Target: large ribosomal subunit protein uL29 (bacterial), numbered along the chain shown: MADLNNYVSGGGKTVKTHEIRDRVCKADDAELKSILDDCARELLNLRTQAMLQQVPNPMRIRHVRKLIARVQTEQTARRHKAEMQITAA
Starting binder: a nanobody, also numbered sequentially from its first residue: QVQLQESGGGLVQAGGSLRLSCAASERTHSIKAMGWFRQGPGKEREFAAAIHLILDITYYADSVKGRFTISRDNDKNTVYLQMNSLKPDDTAVYYCAAQERGFIFTPVKESEMQYWGQGTQVTVSS

Co-folded model of the target and the binder:
């Protein structure tokens, strides 16, 4: 399969990992939740395609899972930072 | 409920440039992606370009890569399509489209778009 550190978009553009990380860091909490909801729907669609014996691109599944992990890491970091500030008070 | 209004179409000579704009009527962050489709004479409507409004991931059809650039303003209600090095084959009605679900790493499909503009004619003469 192709380069796992780059995402392949529709229309052939490759999006670099650091660009995705930067956008995730700048998104607000509501936007992060919205991205996770979209990722969950996309994973369901891709799994449904596989059950119907259509051959989905396995790179898409991996890319969606990677994006989920990045968003969850950011959410955890924000929660941890907030908890440290409360505990220090 | 969301209405899309295109502007910027017109007649231009081959090799010229045009900039299309599409404004959404409502300020809602439920719109996750916007883009452009085009339909040339006697052809089926085809994808041209799209942008994810949170992640700024851009997508282009192979036929327009390097010549077209999609962008948005900071409020996420307006997208632009800068079209450079125009060819007669670019003659088409250009439609703005939007969807409430963000596409991520998948081809942008006409059937997934929920809101459509009326279209703006772009004519490229030789």
């Amino acid at each position: 399969m192709a380069d796992l550190n780059n995402y392949v978009s529709g229309g052939g553009k490759t999006v670099k990992t650091h660009e995705i990380r930067d956008r995730v860091c700048k998104a607000d909490d509501a936007e992060l939740k919205s991205i996770l909801d979209d990722c969950a729907r996309e994973l369901l669609n891709l799994r449904t395609q596989a059950m119907l014996q259509q051959v989905p691109n396995p790179m898409r599944i991996r890319h969606v899972r990677k994006l989920i992990a990045r968003v969850q890491t950011e959410q955890t970091a924000r929660r941890h930072k907030a908890e440290m500030q409360i505990t220090a008070a | 409920q969301v209405q899309l209004q295109e502007s910027g179409g017109g007649l231009v000579q081959a090799g010229g440039s045009l900039r299309l704009s599409c404004a959404a009527s409502e300020r809602t962050h439920s719109i996750k992606a916007m883009g452009w489709f085009r339909q040339g004479p006697g052809k089926e409507r085809e994808f041209a370009a799209a942008i994810h409004l949170i992640l700024d991931i851009t997508y282009y059809a192979d036929s327009v890569k390097g010549r077209f650039t999609i962008s948005r303003d900071n409020d996420k209600n307006t997208v632009y399509l800068q079209m450079n090095s125009l060819k007669p084959d670019d003659t088409a009605v250009y439609y703005c489209a939007a969807q409430e679900r963000g596409f991520i790493f998948t081809p942008v499909k006409e059937s997934e778009m929920q809101y459509w503009g009326q279209g703006t004619q772009v004519t490229v003469s030789s």

The structures and outcomes here are computed, not measured: each effect comes from comparing how favorably a structure prediction model rates the interface before and after a change.

If the binder carried L55Q/I104V, one substitution in CDR2 and one in CDR3, would its binding to the target get stronger?
Result: No, it is predicted to weaken by a large margin, so the starting nanobody remains the parent. There, L55 rests against the target's I35 and L67, and I104 also meets L67. The variant has no reliable predicted placement, so its new contacts can't be read. Glutamine's polar side chain probably suits this greasy patch poorly, though the two substitutions aren't separated.

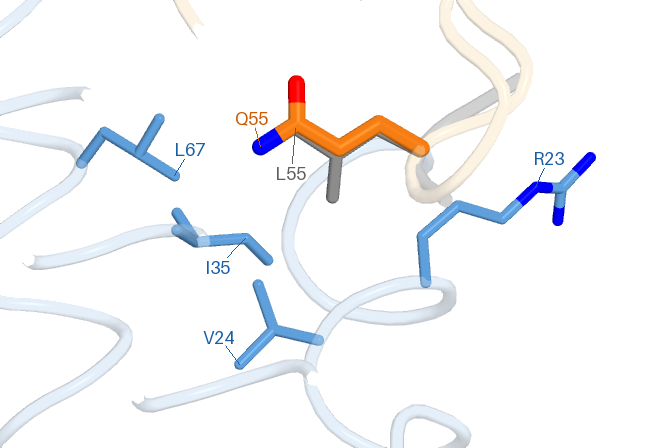
L55Q, with the old side chain gray, the new one orange and the target's R23, V24, I35 and L67 blue; the variant is laid onto the parent's pose. The close-ups each come from a single predicted structure, whose polar contacts are dashed; the text follows the consensus of the predictions, so the two can differ.

Would I57L/I104R, in CDR2 and CDR3, help or hurt the interaction with the target?
Result: Hurt, according to the prediction, and the parent is kept. I57 touches the target's V15 and I20, while I104 sits against L67. Once more the model can't place the variant with confidence. A likely problem is arginine's charge beside a leucine, but the I57L change could contribute too.

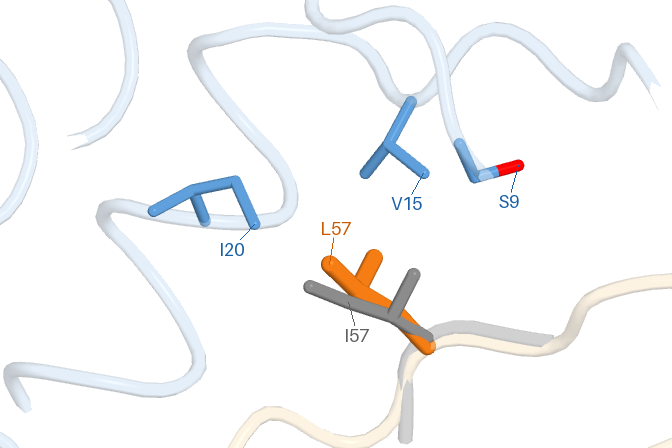
I57L near the target's S9, V15 and I20, laid onto the parent's pose.

Hypothetically, would H29S/K32R/H52Y, two substitutions in CDR1 and one in CDR2, make this binder worse at binding the target or better?
Result: Better, by the model's estimate, and this variant becomes the parent. K32 already hydrogen-bonds to the target's S34; R32 keeps that bond and adds a salt bridge with D38. H52 has no steady contact, whereas Y52 hydrogen-bonds to D38 and lies against it. Residue 29 touches nothing steadily in either form. The new contacts with acidic D38 plausibly account for the gain, shared in unknown proportions.

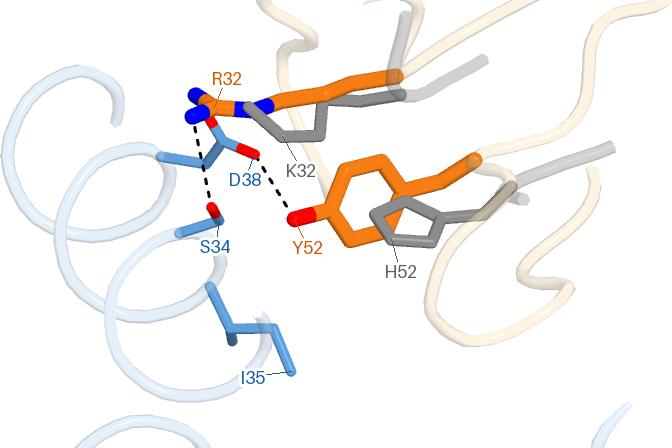
K32R and H52Y beside the target's S34, I35 and D38.

Would it be possible for you to tell me how binding shifts, if at all, with the Y52H/L55I variant of this binder, both changes being in CDR2?
Result: It shifts downward in the prediction, so the parent stays. H52 keeps the hydrogen bond to the target's D38 but loses the broader contact Y52 made. I55 still meets I35 and gains contact with R23, yet loses L67 and the backbone hydrogen bond to R23. The smaller contact at D38 may matter, but the pair can't be split.

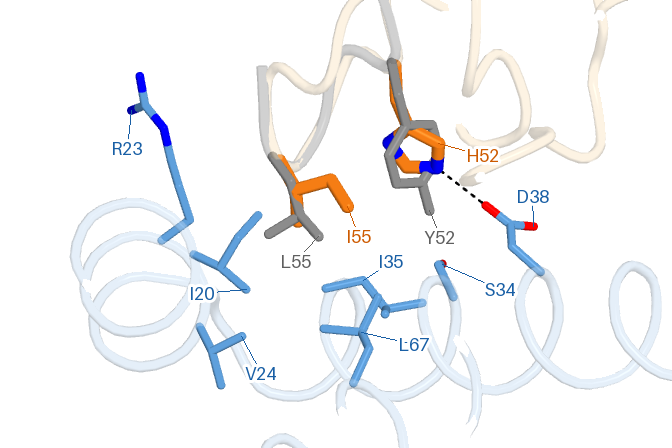
Y52H and L55I among the target's R23, I35, D38 and L67.

If the binder carried I54L/T106S, in CDR2 and CDR3, would its binding to the target get stronger?
Result: Yes, it is predicted to get stronger, and the variant is the new parent. L54 keeps its contact with the target's I35 and trades E31 for S34. S106 retains the hydrogen bond to E42 and adds one from its backbone. The pose shifts slightly, and I104 and F105 also gain backbone hydrogen bonds to E42. These extra bonds may explain the improvement, without showing which substitution brings them.

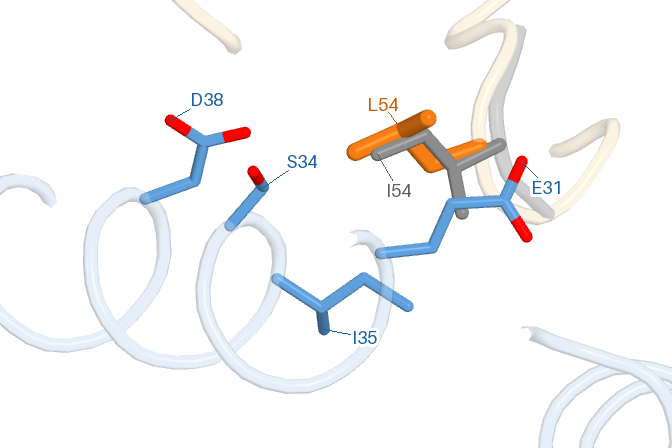
I54L near the target's E31, S34, I35 and D38.

Would R32S/L54F/I104L, one substitution in each CDR, help or hurt the interaction with the target?
Result: Hurt, the model predicts, and the parent holds. R32's salt bridge with the target's D38 disappears, since serine is short and uncharged. F54 gains contact with E31 while keeping S34 and I35. L104 loses both L67 and the backbone bond to E42. The missing charge pair is a plausible cause, but three changes and a shifted pose leave the blame shared.

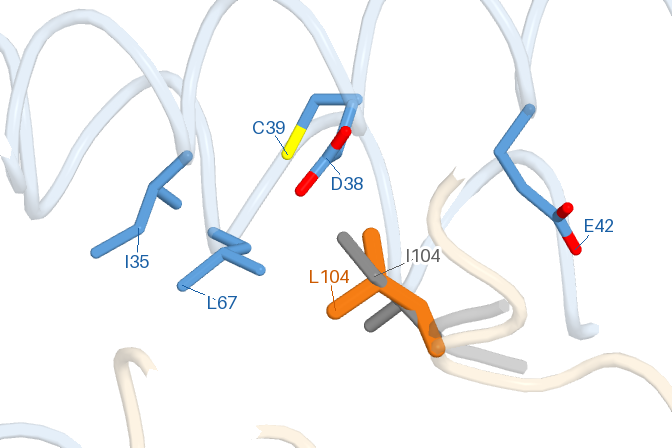
I104L near the target's I35, D38, C39, E42 and L67.

Hypothetically, would R32K/Y52H, in CDR1 and CDR2, make this binder worse at binding the target or better?
Result: Worse, as predicted, so nothing is carried forward. K32 preserves the hydrogen bond to the target's S34 and the salt bridge with D38, but it has less contact with both residues. H52 loses its hydrogen bond to D38 and is left with only a light touch. Keeping the positive charge is evidently not enough here; the reduced contact around D38 may be why.

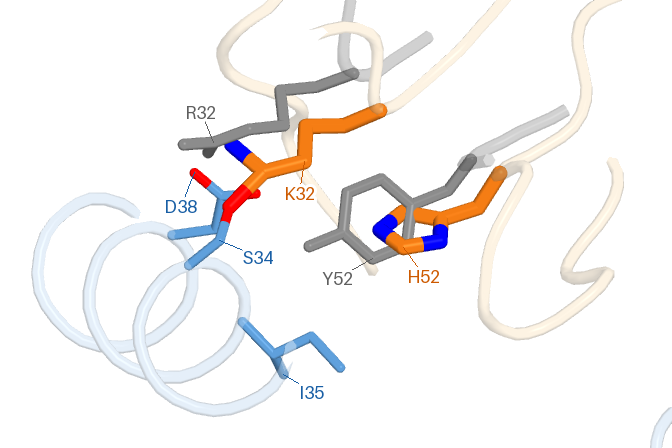
R32K and Y52H beside the target's S34, I35 and D38.

Would it be possible for you to tell me how binding shifts, if at all, with the Y59W variant of this binder, a single substitution in CDR2?
Result: It shifts upward in the prediction, and W59 joins the parent. Neither the tyrosine nor the tryptophan holds a steady contact with the target. The pose moves a little, and F103 in CDR3 now rests against the target's R41. That is the only gain listed, so the contacts don't clearly explain the improvement.

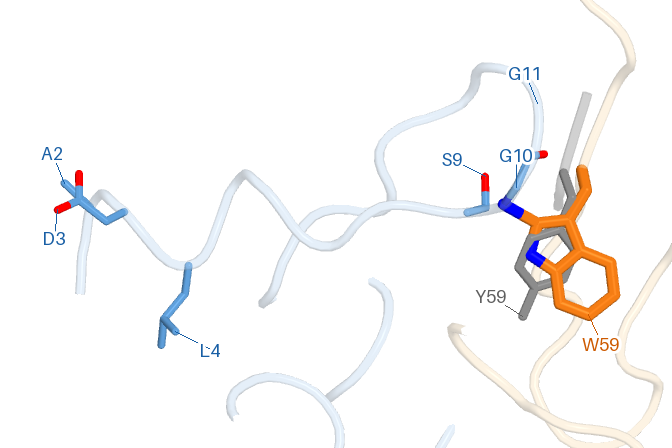
Y59W near the target's D3, L4, S9, G10 and G11.

If the binder carried W59Y/R101I, in CDR2 and CDR3, would its binding to the target get stronger?
Result: Yes, stronger binding is predicted, and this variant becomes the parent. Position 59 returns to tyrosine, which lightly touches the target's V8. R101 had placed a positive charge near R41, also positive; I101 has no steady contact. L55 gains V24, although R32 loses its bond to S34. Relief of the like-charge clash is a reasonable guess, but the substitutions came together.

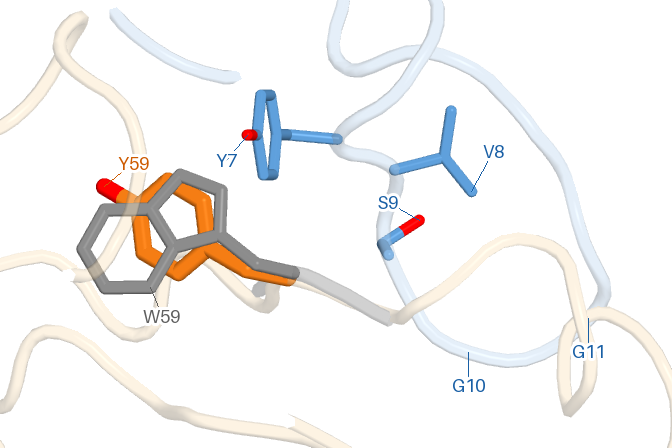
W59Y near the target's Y7, V8, S9, G10 and G11.

Would R32I/P107S, in CDR1 and CDR3, help or hurt the interaction with the target?
Result: Hurt, and badly, in the model's view; the parent remains. R32 forms a salt bridge with the target's D38, and P107 sits against R60. The variant has no trustworthy pose. Isoleucine can't form a charge pair with D38, which probably costs something, though P107S may share the blame.

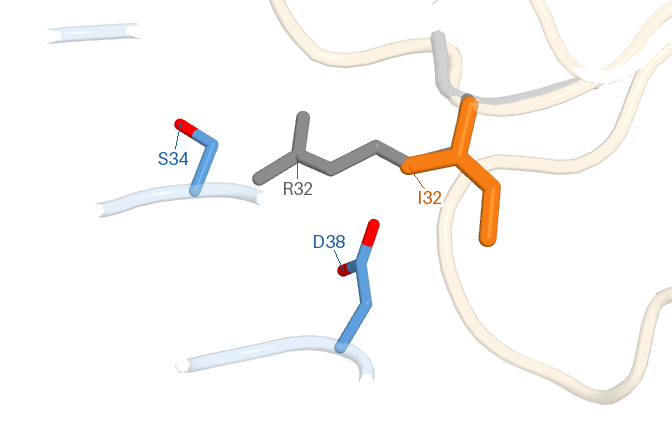
R32I beside the target's S34 and D38, laid onto the parent's pose.

Hypothetically, would D56A/Q99G, in CDR2 and CDR3, make this binder worse at binding the target or better?
Result: Worse, the prediction says, and the parent is retained. Residue 56 has only slight contact with the target's R23 before and after, and residue 99 has no steady contact in either form. The visible change is elsewhere: F103 loses R41, E42 and N45, while I104 gains D38 and C39. The lost F103 contacts may underlie the drop, but which substitution causes them is unclear.

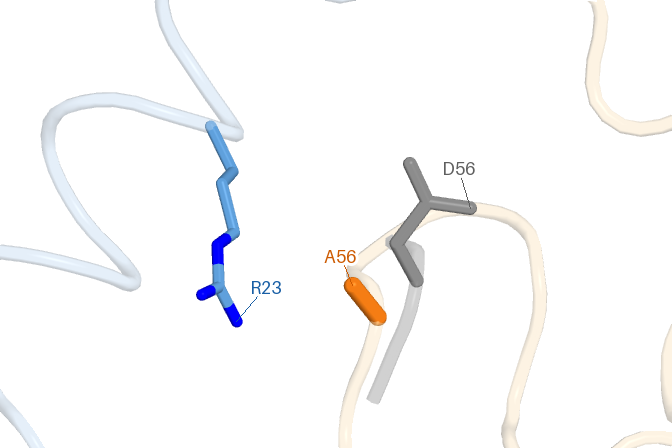
D56A beside the target's R23.

Would it be possible for you to tell me how binding shifts, if at all, with the Y52A/D56E variant of this binder, both in CDR2?
Result: It shifts sharply downward in the prediction, leaving the parent in place. E56 gains a salt bridge with the target's R23, yet A52 loses everything Y52 had at D38, including the hydrogen bond. L55 also gives up V24. Alanine has neither the ring nor the polar group, so the loss at D38 plausibly outweighs the new charge pair.

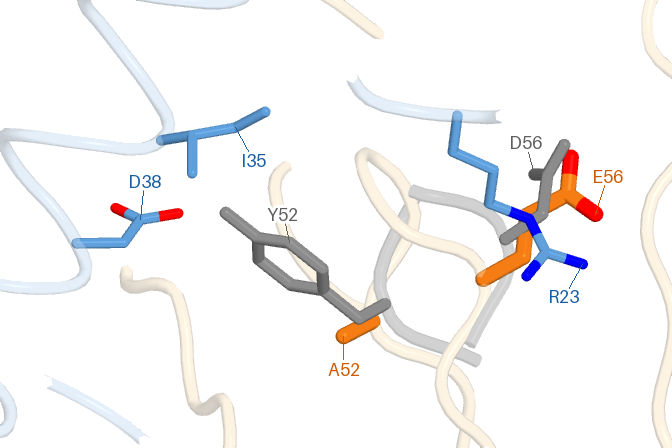
Y52A and D56E near the target's R23, I35 and D38.

If the binder carried Y52N/G102Y/F105L, one substitution in CDR2 and two in CDR3, would its binding to the target get stronger?
Result: No, it is expected to weaken greatly, and the parent stands. N52 has no steady contact with the target's D38. Y102, despite its size, gains little. L105 still meets H63, V64 and L67 and adds Y7, but its backbone bonds to E42 and R60 are gone. L55 also loses R23, V24 and L67. The loss is spread too widely to pin on one change.

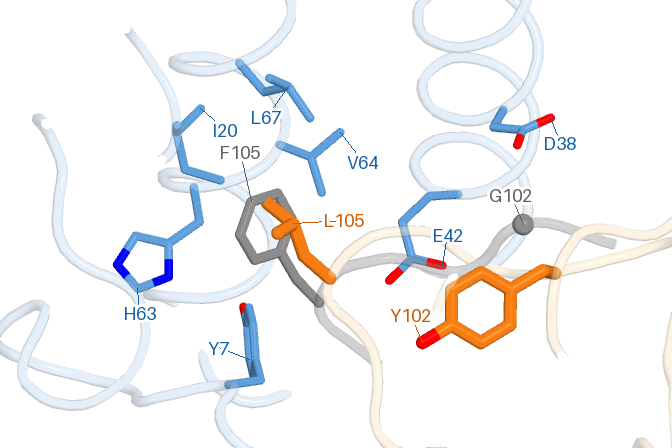
G102Y and F105L near the target's Y7, D38, E42, H63, V64 and L67.

Would R32S/Y59G, in CDR1 and CDR2, help or hurt the interaction with the target?
Result: Hurt, with a large predicted drop, so the parent is unchanged. S32 has no steady contact, and R32's salt bridge with the target's D38 is lost. G59 lightly touches K13 instead of V8. The binder is now placed differently, making contact-by-contact comparison unsafe; losing the charge pair is only a likely contributor.

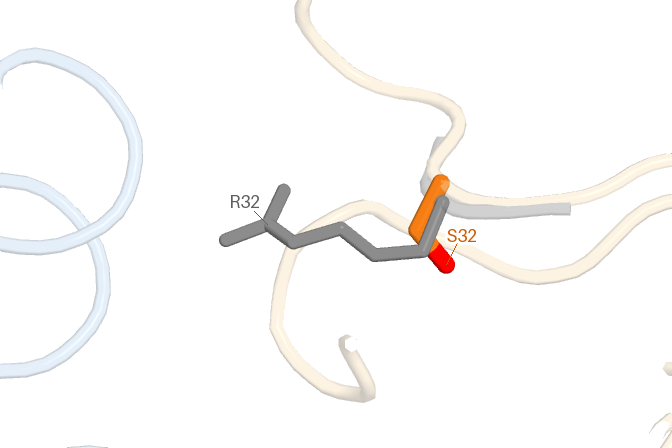
R32S, with the old binder laid onto the new pose and no target residue close enough to be drawn.

Hypothetically, would F103I/I104L, neighbors in CDR3, make this binder worse at binding the target or better?
Result: Worse, by prediction, and the parent continues. F103 lies against the target's R41, E42 and N45; I103 holds none of them. L104 keeps L67 and gains D38, C39 and E42 as neighbors, but loses its backbone bond to E42, as does F105. Isoleucine's smaller side chain may explain the loss at 103, though not necessarily the whole result.

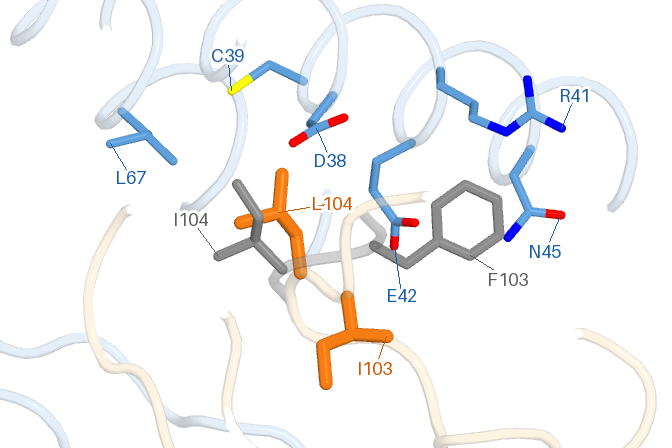
F103I and I104L near the target's D38, C39, R41, E42, N45 and L67.

Would it be possible for you to tell me how binding shifts, if at all, with the Y52E/Y59I/I104W variant of this binder, two changes in CDR2 and one in CDR3?
Result: It shifts far downward in the prediction, and the parent is kept. With no dependable pose, only the old contacts can be discussed: Y52 with the target's D38, Y59 lightly with V8, and I104 with L67 and E42. Glutamate would bring a negative charge toward acidic D38, a probable source of repulsion, but not an isolated one.

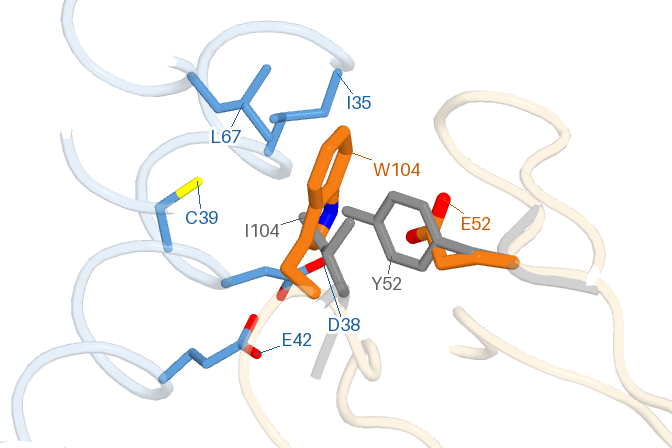
Y52E and I104W near the target's I35, D38, C39, E42 and L67, laid onto the parent's pose.

If the binder carried R32E/D56R/S106P, one substitution in each CDR, would its binding to the target get stronger?
Result: No, much weaker binding is predicted, and the parent persists. The model finds no firm placement. Two charges are reversed: E32 would face the target's acidic D38, and R56 would approach the basic R23. Like charges repel, which probably hurts. S106P also replaces a side chain that hydrogen-bonds to E42, so the cause remains shared.

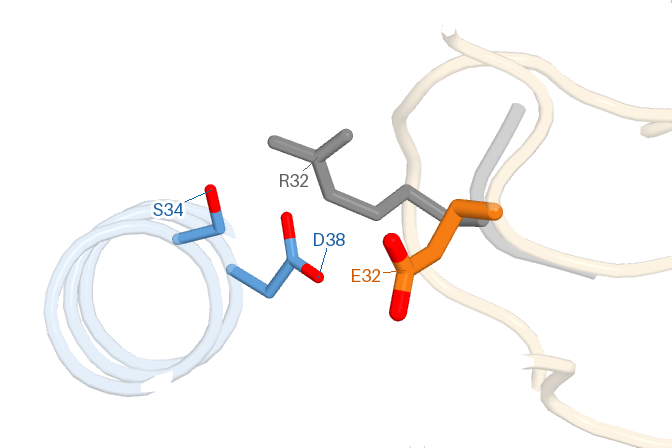
R32E beside the target's S34 and D38, laid onto the parent's pose.

Would R32N/F105E, in CDR1 and CDR3, help or hurt the interaction with the target?
Result: Hurt, severely, according to the model; the parent is untouched. R32 pairs with the target's D38, while F105 lies against H63, V64 and L67. No confident pose emerges for the variant. Asparagine lacks the positive charge, and glutamate puts a negative one where a greasy ring had been; either could plausibly be costly.

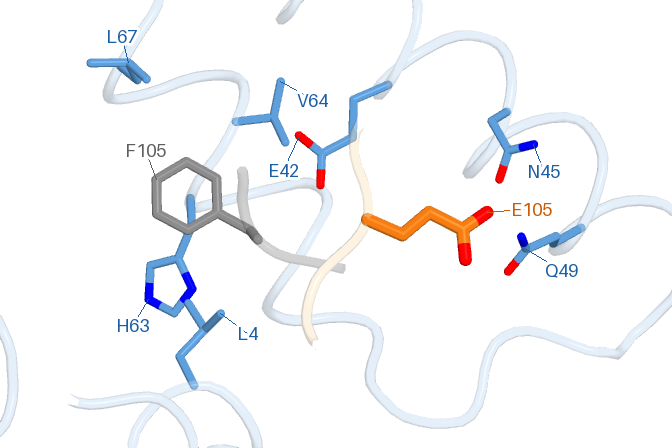
F105E near the target's E42, H63, V64 and L67, laid onto the parent's pose.

Hypothetically, would Y59F/V108M, in CDR2 and CDR3, make this binder worse at binding the target or better?
Result: Worse, the model suggests, so the parent is not replaced. F59 actually gains contact with the target's V8, S9 and G10, and R32 regains its bond to S34. M108, like V108, has no steady contact, but neighboring P107 loses R60. On balance the contacts don't explain the decline.

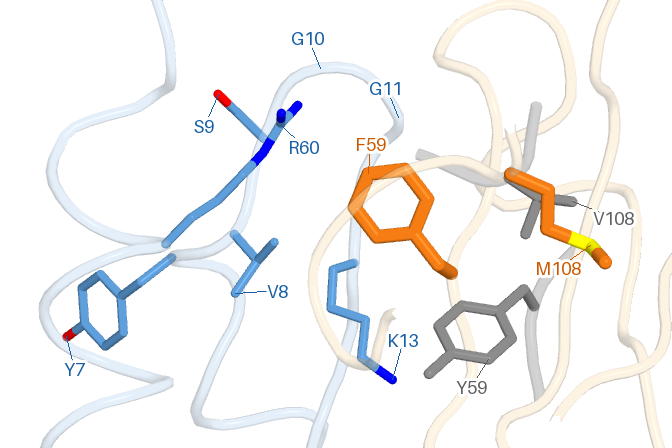
Y59F and V108M near the target's V8, S9, G10 and R60.

The overall best is therefore the variant from the W59Y/R101I step. It differs from the starting nanobody by H29S, K32R, H52Y, I54L, R101I and T106S, and is predicted to bind far better.
Final binder: QVQLQESGGGLVQAGGSLRLSCAASERTSSIRAMGWFRQGPGKEREFAAAIYLLLDITYYADSVKGRFTISRDNDKNTVYLQMNSLKPDDTAVYYCAAQEIGFIFSPVKESEMQYWGQGTQVTVSS

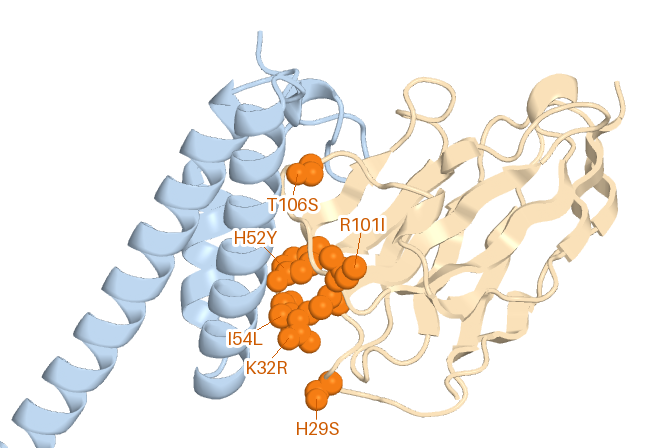
The whole final complex, target pale blue and binder pale orange, with the side chains that differ from the start as orange spheres.

What does this target want from a binder? The predictions favor three linked areas. At the target's acidic D38, they favor arginine at 32 and tyrosine at 52. Every replacement tried at either position lost, always in company; even lysine at 32, which kept the charge pair, came with a poorer result.

Along the greasy surface formed by I35, V64 and L67, they favor leucine at 54 and 55, isoleucine at 104 and phenylalanine at 105. Polar or charged replacements at 55, 104 and 105 appeared only in losing combinations, but so did some greasy ones, so shape may matter as well as greasiness.

Around E42, they favor serine at 106, supported by backbone bonds from 104, 105 and 106, with phenylalanine at 103 alongside R41 and N45. Near R41, an uncharged residue at 101 looks preferable to arginine, though that change was never tested alone.

Position 59 is less settled: tryptophan alone improved on tyrosine, yet tyrosine returned in the best design. At 56, a new salt bridge with R23 did not rescue a variant that had lost Y52. The safest reading is to avoid acidic side chains facing D38, avoid charge against the greasy patch, and not trade established contacts for a single attractive new one.